The target is the minor capsid protein from Eubacteriales, possibly just one domain of it.

Target sequence: MSTRIKVDMKPVDTILTRLGVDKNGQVQMQVTRIISNRITKYMPFRTGALSTKLKRIKSPTEIEVAAPYARYQYYGKVMVNSETGKGPAFIPGVGYRYRKGTVLKATERDLNYDLTKHPKAGPFWDRRMMASEAAQIAQDVQDYIKRRGK

Starting binder: DKIKIRLSRMFIIYLILAAKFKSSGEKKKMKKRFSSYDPEEEDDETIEKEKEIILLEFLLEYLIEEDSKEEKEEDKEEKKSIREKLKELKK

Structure prediction before any mutation:
């Protein structure tokens, strides 16, 4: 006789559903939106594409930054042409650019981030945001839940 | 290439529950738990039990706080079920 007791989780599941904490619930999605929005100011602002257009919520549990060199921007390393070891060329009126198709490699040198638009730009943008703003995230979530009328 | 920022289910659940009612002490625990962003970490059975205990304790505290505002009969049954589950997990 099996005595594996299945604890009845119906009341717990009901409470979680009431709170929107199922895998695809509205509250869970909103938490992810709040986190994504608060990460933006910690990311490099180079034309805005990295932090706004190329960052997407792929699911309630996943934010994706799909951009060239995003991993190296995240770890804060200077990239160079893998064949020549040289940095980007300066193009008057445009700025520093690599030719399309250039394969880059990371160096040991730390990136210098442009802080004009995002003074908090730097590496490890999600971790730095969380270390600084966890309490504000909790407040944003509380405000959202109140607006839902729960 | 791509950077994926994965938000642990437990992290999201903990954050939502802490937002509902918690003191500064629970917010510090939240920050410690949230320093890891590996939601695909495969925990052993003991670690999963600890996470479930934390969730149930927060749910119980949430229901107690709700009752201080307005007593609900359905919350009595839910609290009883949570207390029983916690007793079983803490053996």
């Amino acid at each position: 006789m099996s005595t594996r007791i299945k604890v009845d989780m119906k009341p717990v599941d009901t409470i979680l559903t009431r709170l929107g904490v199922d895998k695809n619930g509205q509250v869970q999605m909103q938490v992810t939106r709040i986190i994504s929005n608060r990460i933006t100011k910690y990311m490099p602002f180079r034309t805005g594409a990295l932090s706004t257009k190329l960052k997407r919520i792929k699911s309630p549990t996943e934010i994706e930054v799909a951009a060239p060199y995003a991993r190296y921007q995240y770890y804060g390393k200077v990239m160079v042409n893998s064949e020549t070891g040289k940095g980007p060329a300066f193009i008057p009126g445009v700025g520093y650019r690599y030719r399309k198709g250039t394969v880059l490699k990371a160096t040991e040198r730390d990136l210098n981030y442009d802080l004009t638009k995002h003074p908090k730009a730097g590496p490890f943008w999600d971790r730095r945001m969380m270390a600084s703003e966890a309490a504000q995230i909790a407040q944003d979530v509380q405000d959202y839940i109140k607006r839902r009328g729960k | 290439d791509k950077i994926k920022i994965r938000l642990s289910r437990m992290f999201i659940i903990y954050l939502i529950l802490a937002a509902k009612f918690k003191s500064s002490g629970e917010k510090k625990k939240m920050k410690k738990r949230f320093s890891s962003y590996d939601p695909e970490e495969e925990d052993d059975e003991t670690i999963e039990k600890e996470k479930e205990i934390i969730l149930l304790e927060f749910l119980l505290e949430y229901l107690i706080e709700e009752d201080s505002k307005e007593e609900k009969e359905e919350d009595k049954e839910e609290k009883k079920s949570i207390r029983e589950k916690l007793k079983e997990l803490k053996k």

All structures and outcomes here are computed, so better and worse refer to predictions, not measured affinities.

Modeling suggests that, with Lys2Tyr and Ile3Tyr in its first strand, the binder retains about the same affinity. Neither version has a reliable placement on the target, so there are no contacts to compare. The starting design remains the parent sequence, the best so far and the basis for the next variant.

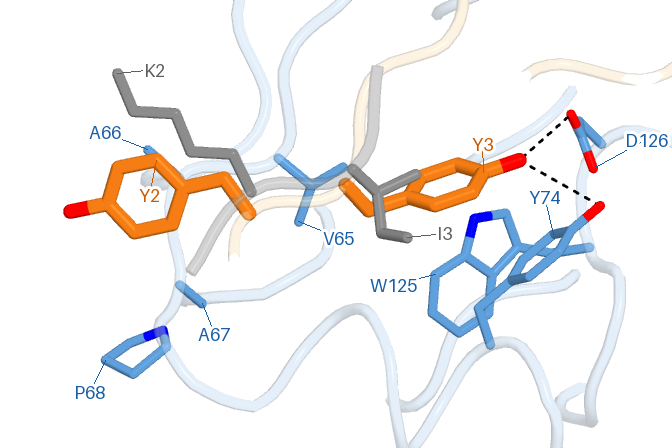
Lys2Tyr and Ile3Tyr near target Val65, Ala66 and Tyr74, with old side chains gray, new ones orange and target residues blue. In every panel, a dashed line is a polar contact in that particular model; some don't hold up in repeat predictions, and the text doesn't count them.

Following Leu63Ala in helix 3 and Ile82Trp in helix 4, the binder is predicted to bind less tightly. One swap shrinks a hydrophobic side chain and the other enlarges one, but the binding mode stays uncertain, so contacts cannot explain the loss.

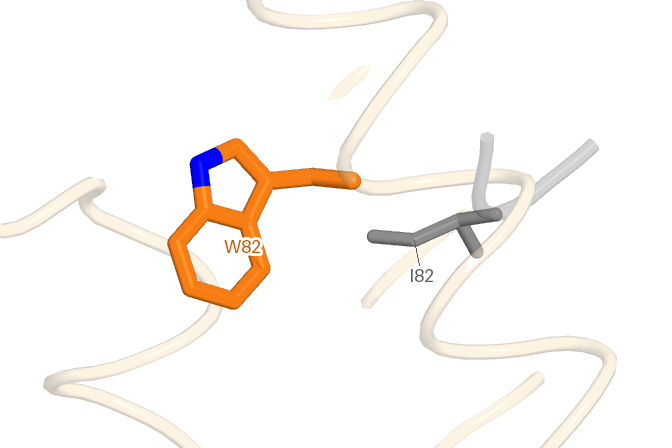
Ile82Trp, with the old binder laid onto the new pose and no target residue close enough to draw.

Given Ile16Val in helix 1 and Leu55Val in helix 3, the variant is expected to roughly equal the parent sequence. It does take up a defined position, with binder Val16 against target Val21 and binder Val55 making no lasting contact, but that is not enough for it to be kept.

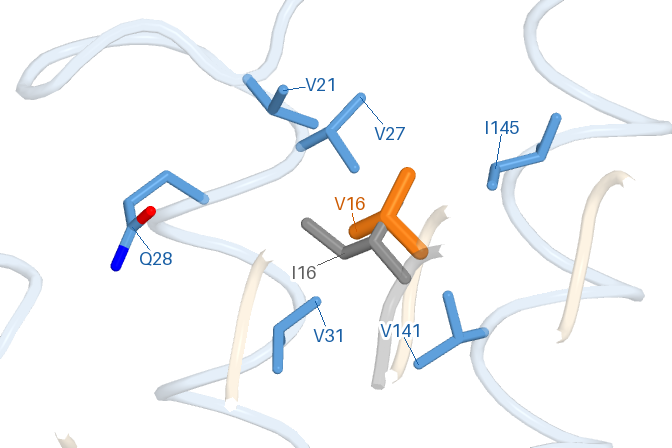
Ile16Val among target Val21, Val27, Gln28 and Val31.

What Ile5Pro in strand 1 and Leu17Met in helix 1 produce is weaker predicted binding. Proline lacks the backbone NH used in strand pairing, which may matter, but neither version docks convincingly and either swap could be responsible.

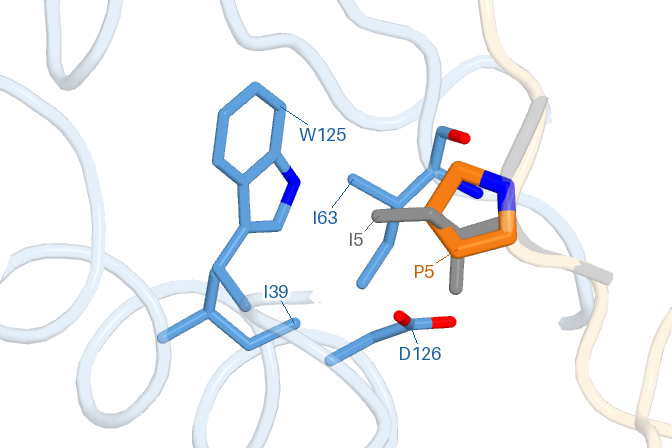
Ile5Pro beside target Ile39, Ile63, Trp125 and Asp126.

Modeling suggests that Ile5Leu and Leu63Pro leave affinity about where it was. Binder Leu5 pairs its backbone with target Ile63 and rests against that residue, Tyr74 and Asp126, while binder Pro63 has no consistent partner. The strand finds a place on the target, yet the parent sequence stays.

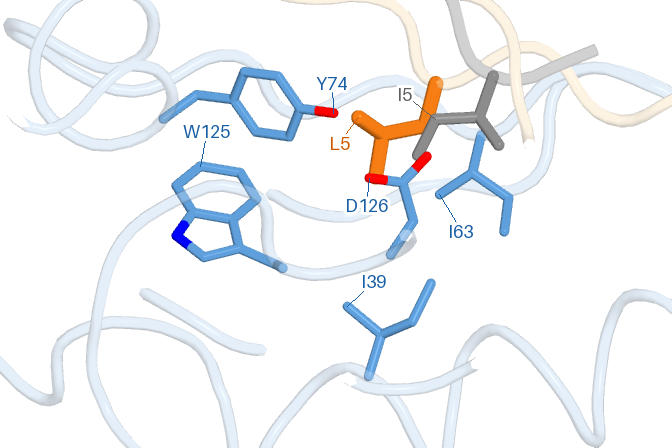
Ile5Leu with target Ile63, Tyr74, Trp125 and Asp126.

Following Glu52Tyr in helix 3, the binder is predicted to bind far more tightly. Where the parent sequence has no dependable pose, this variant sets Tyr52 against target Ile5 and Val7. An aromatic ring plausibly covers these hydrophobic side chains better than a carboxylate, which is costly to remove from water. As a lone swap it earns the credit, and the variant becomes the parent sequence.

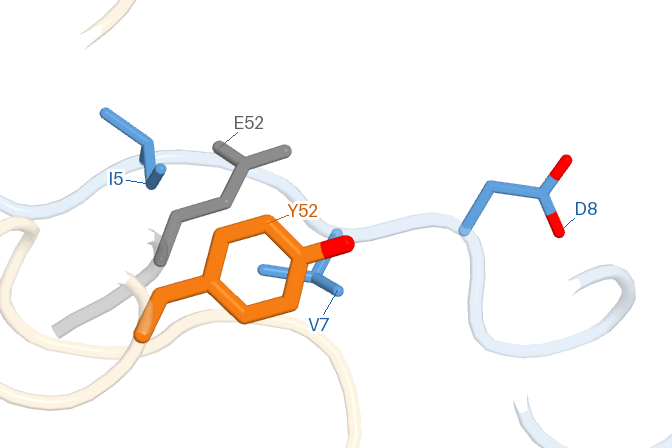
Glu52Tyr near target Ile5, Val7 and Asp8, with the old binder laid onto the new pose.

Given Phe34Ile in helix 2 and Glu45Asp in the following loop, the variant is expected to surpass the parent sequence. Binder Ile34 keeps the ring's contacts with target Met130, Ala134 and Ile137 and adds Ala138, suggesting a good fit along that helix. Binder Asp45 preserves the backbone hydrogen bond to target Val7. Contacts shift elsewhere too: binder Ile16 gains target Val21 and Val31, while binder Leu15 leaves target Ile137. The credit cannot be divided, and both swaps carry forward.

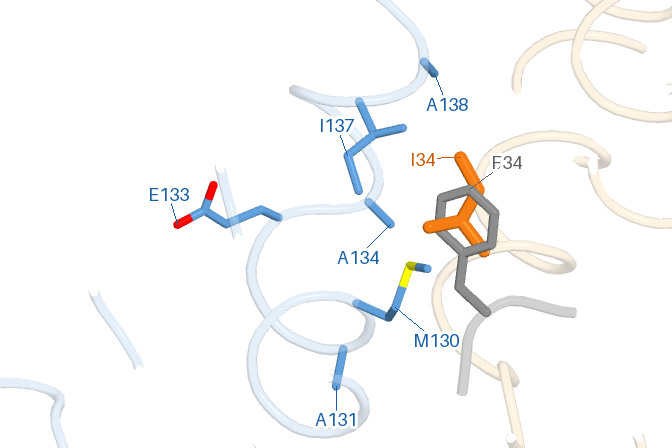
Phe34Ile against target Met130, Ala134, Ile137 and Ala138.

What Met30Tyr in helix 2 and Ile47Lys in strand 2 produce is weaker modeled binding. Binder Met30 lies against target Ala138 and Val141, while binder Ile47 pairs with the backbone of target Ile5 and touches Val7. Neither replacement holds a steady contact. The ring may fit poorly where a flexible methionine sits, and lysine may be too polar for its strand position.

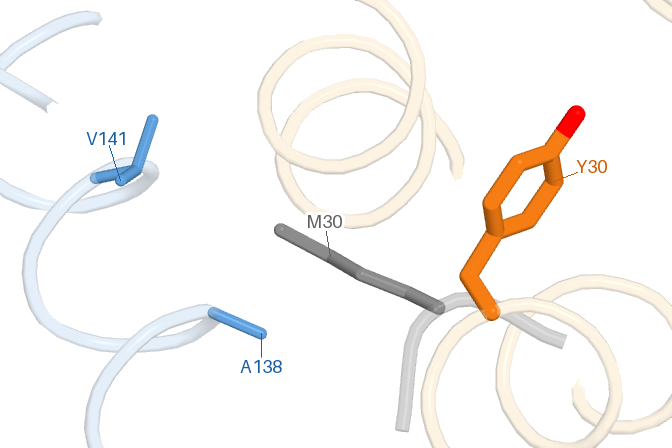
Met30Tyr beside target Ala138 and Val141.

Modeling suggests that, upon Glu41Ala in the long loop and Glu78Arg in helix 4, the binder loses affinity. Position 41 gives up a backbone hydrogen bond to target Arg4. Binder Arg78 hydrogen-bonds to target Thr14 and touches Ile15, but replaces a salt bridge to target Arg18 with two neighboring positive charges. Repulsion, a looser loop or both could explain the drop.

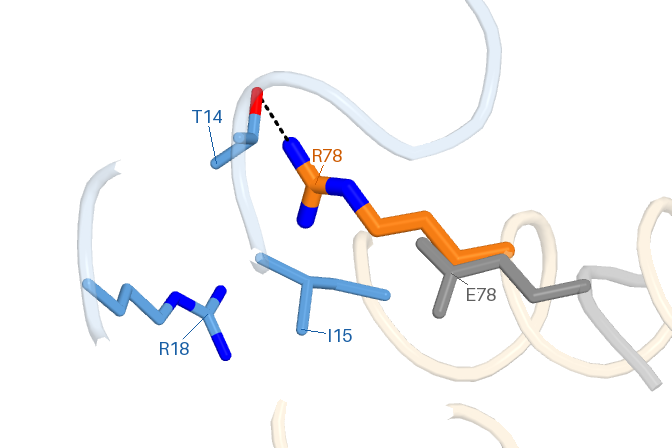
Glu78Arg near target Thr14, Ile15 and Arg18.

Following Ile5Phe, the binder is predicted to bind about as tightly as the parent sequence. The backbone bond to target Ile63 survives, and the ring trades contact with target Ile39 for Val65, Tyr74 and Trp125. The site seems to tolerate a larger hydrophobic group without rewarding it, so the binder keeps Ile5.

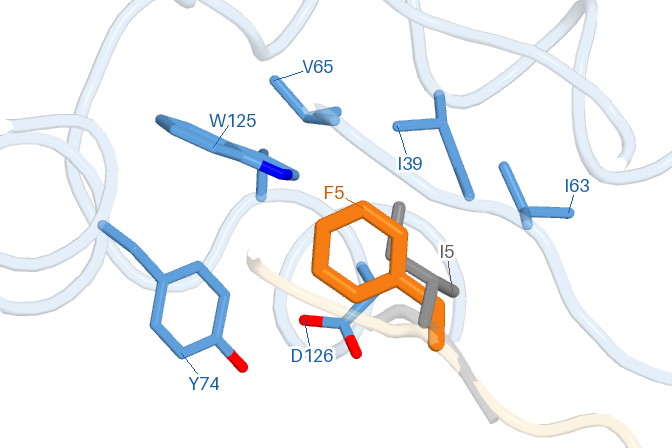
Ile5Phe among target Ile39, Ile63, Val65, Tyr74 and Trp125.

Given Glu78Val, the variant is expected to match the parent sequence, which stays in place. Valine only grazes target Ile15, losing the glutamate's contact with Thr14 and salt bridge to Arg18. That bridge therefore looks dispensable, and its absence alone is unlikely to explain the earlier result with Glu41Ala and Glu78Arg.

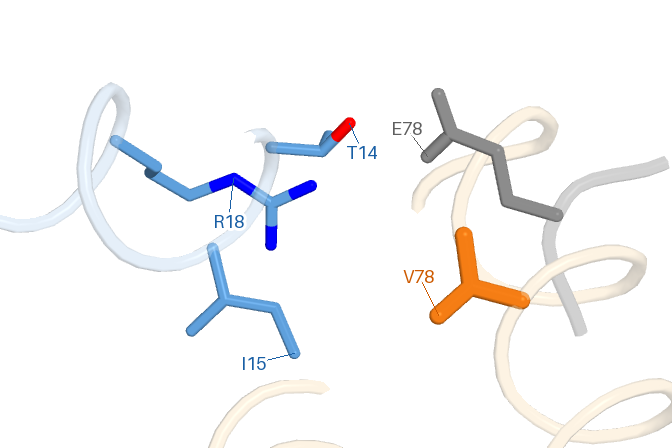
Glu78Val near target Thr14, Ile15 and Arg18.

What Ala19Glu in helix 1 and Asp43Gln in the long loop produce is weaker computed binding. Binder Ala19 nestles against target Val141, Gln142 and Ile145, whereas glutamate retains only Gln142. Position 43 loses just a glancing contact with target Arg4. A large, charged group in a snug, mostly hydrophobic spot is the likelier cause, though it is not tested alone.

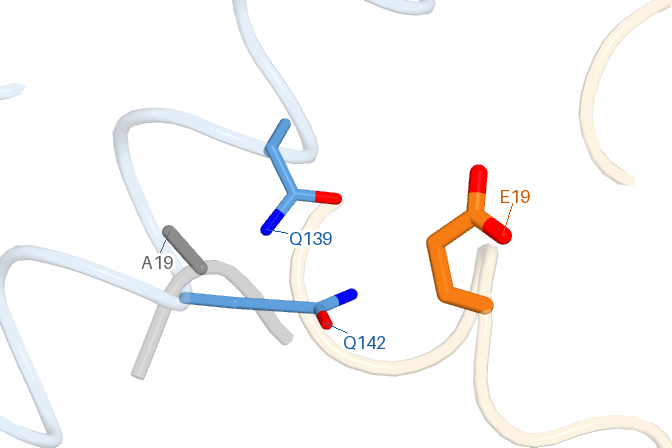
Ala19Glu near target Gln139 and Gln142, with the old binder laid onto the new pose.

Modeling suggests that combining Ile5Phe with Leu7Val costs the binder affinity. In the loop after strand 1, binder Val7 keeps the backbone bond to target Thr61 and adds one to Gln28, but no longer packs against Thr61. Binder Phe5 now reaches target Ile35 and Met130. Since Ile5Phe alone is neutral, the shorter side chain at position 7 is suspect, by itself or in combination.

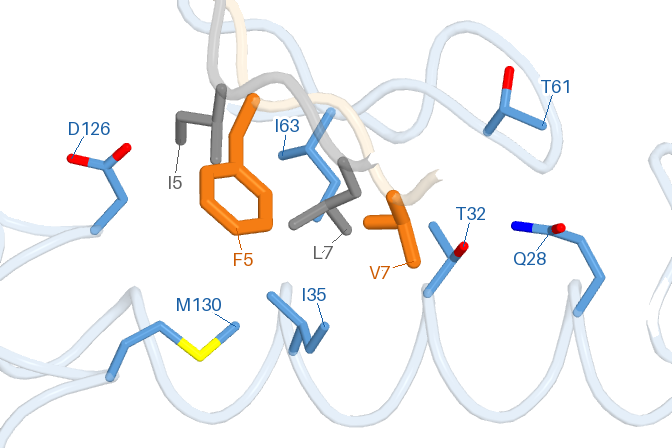
Ile5Phe and Leu7Val with target Gln28, Thr32, Ile35, Thr61, Ile63 and Met130.

Following Ile16Lys and Ile34Leu, the binder is predicted to bind far less tightly. Binder Lys16 gains a salt bridge to target Asp22 and a hydrogen bond to Gln28, but loses Val31 and brings a charge beside Val21 and Val27. Binder Leu34 holds only target Ala134, letting go of Met130, Ile137 and Ala138. The new polar bonds apparently cannot make up for disturbed hydrophobic packing at one or both sites.

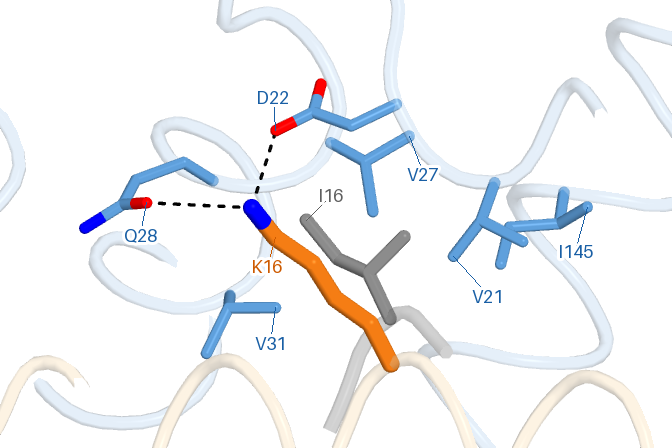
Ile16Lys among target Val21, Asp22, Val27, Gln28 and Val31.

Given Ile3Ser and the loop swap Asp38Arg, the variant is expected to fall short of the parent sequence. Binder Ser3 still pairs with the backbone of target Val65, but loses the isoleucine's packing against Ala70, Arg71 and Tyr74. At position 38, a salt bridge to target Arg127 becomes an encounter between like charges. Either change could hurt.

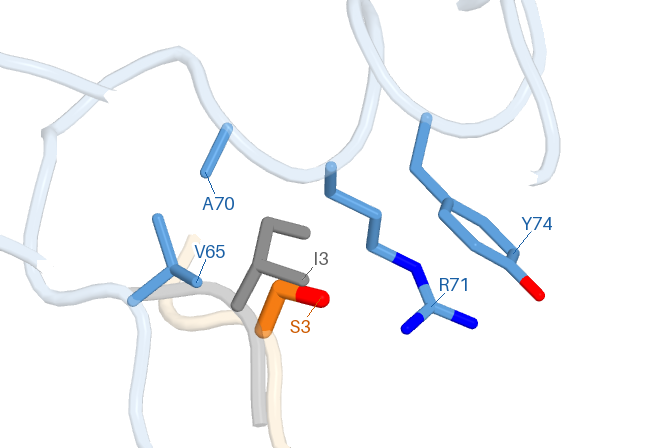
Ile3Ser beside target Val65, Ala70, Arg71 and Tyr74.

What Pro39Met produces is much weaker predicted binding. This loop proline rests on target Arg127, while methionine contacts Asp126 and Met130 instead. Farther away, binder Ile5 loses target Ile39 and binder Ile16 loses target Val31. Proline restricts the backbone, so it may hold the loop in a shape that helps seat the rest of the interface.

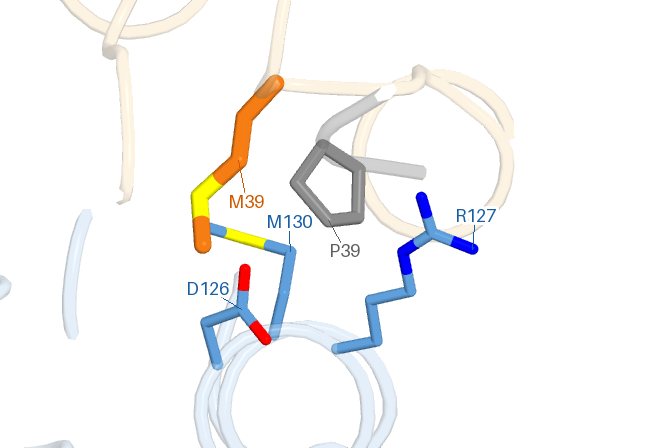
Pro39Met near target Asp126, Arg127 and Met130, with the old binder laid onto the new pose.

Modeling suggests that, with Ile5Pro and Ile34Val, the binder loses a great deal of affinity. Binder Pro5 retains a backbone bond to target Ile63 but no longer reaches Ile39. Binder Val34 keeps target Met130 and Ala134 but misses Ile137 and Ala138. Thinner packing at two hydrophobic sites is a plausible cause, with each swap's share unknown.

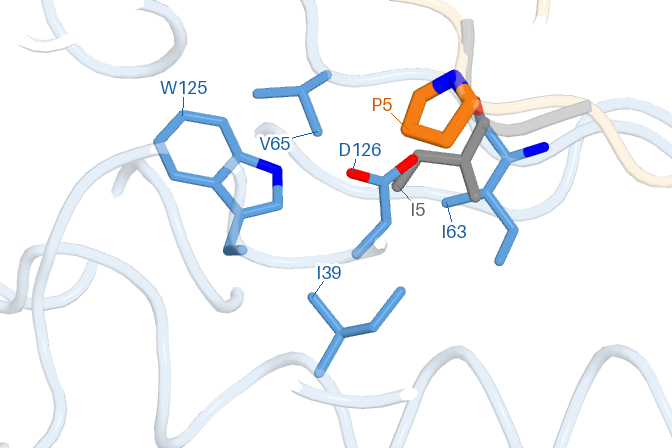
Ile5Pro among target Ile39, Ile63, Val65, Trp125 and Asp126.

Following Ile12Leu in helix 1 and Leu55Phe in helix 3, the binder is predicted to bind more tightly. Binder Leu12 keeps target Gln28 and Val31 and adds Pro60, while binder Phe55 settles against target Val12, which leucine only brushes. Binder Phe11 also gains target Ile35. The fuller packing seems to outweigh losses elsewhere, such as binder Lys20 leaving target Leu19, and both swaps are kept.

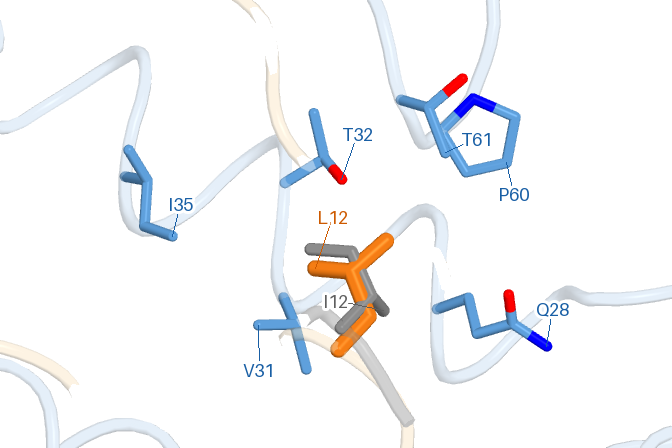
Ile12Leu near target Gln28, Val31, Ile35 and Pro60.

That variant is the best overall, carrying Ile12Leu, Phe34Ile, Glu45Asp, Glu52Tyr and Leu55Phe. Its interface is confidently modeled, and its predicted binding is far better than the starting design's.

Final binder: DKIKIRLSRMFLIYLILAAKFKSSGEKKKMKKRISSYDPEEEDDDTIEKEKYIIFLEFLLEYLIEEDSKEEKEEDKEEKKSIREKLKELKK

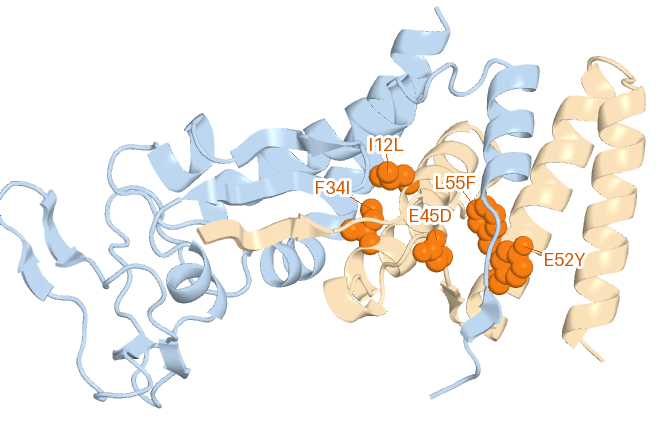
The final complex, with the target pale blue, the binder pale orange and side chains that differ from the start as orange spheres.

For this target, the predictions favor well-fitted hydrophobic packing supported by backbone pairing. The binder's first strand runs along target Ile63 to Ala67, and binder residues 45 to 49 pair with target Val7, Ile5 and Thr3. Nonpolar side chains appear to suit binder positions 3, 5 and 47, with phenylalanine tolerated at 5 and leucine preferred at 7. The clearest single gain is tyrosine at 52, facing target Ile5.

With less certainty, because the swaps come in pairs, the models favor binder Leu12 and Ile16 around target Val31, Ala19 and Met30 against target Val141, Ile34 along target Met130 to Ala138, and Phe55 on target Val12. In the long loop, they support keeping binder Pro39 and probably an acid at 38 opposite target Arg127, whereas the salt bridge from position 78 is optional.

The predictions argue against charges at binder positions 16, 19 and 47, arginines facing target Arg18 or Arg127, proline at binder position 5, and swaps that give up hydrophobic packing, even when they add a hydrogen bond or salt bridge.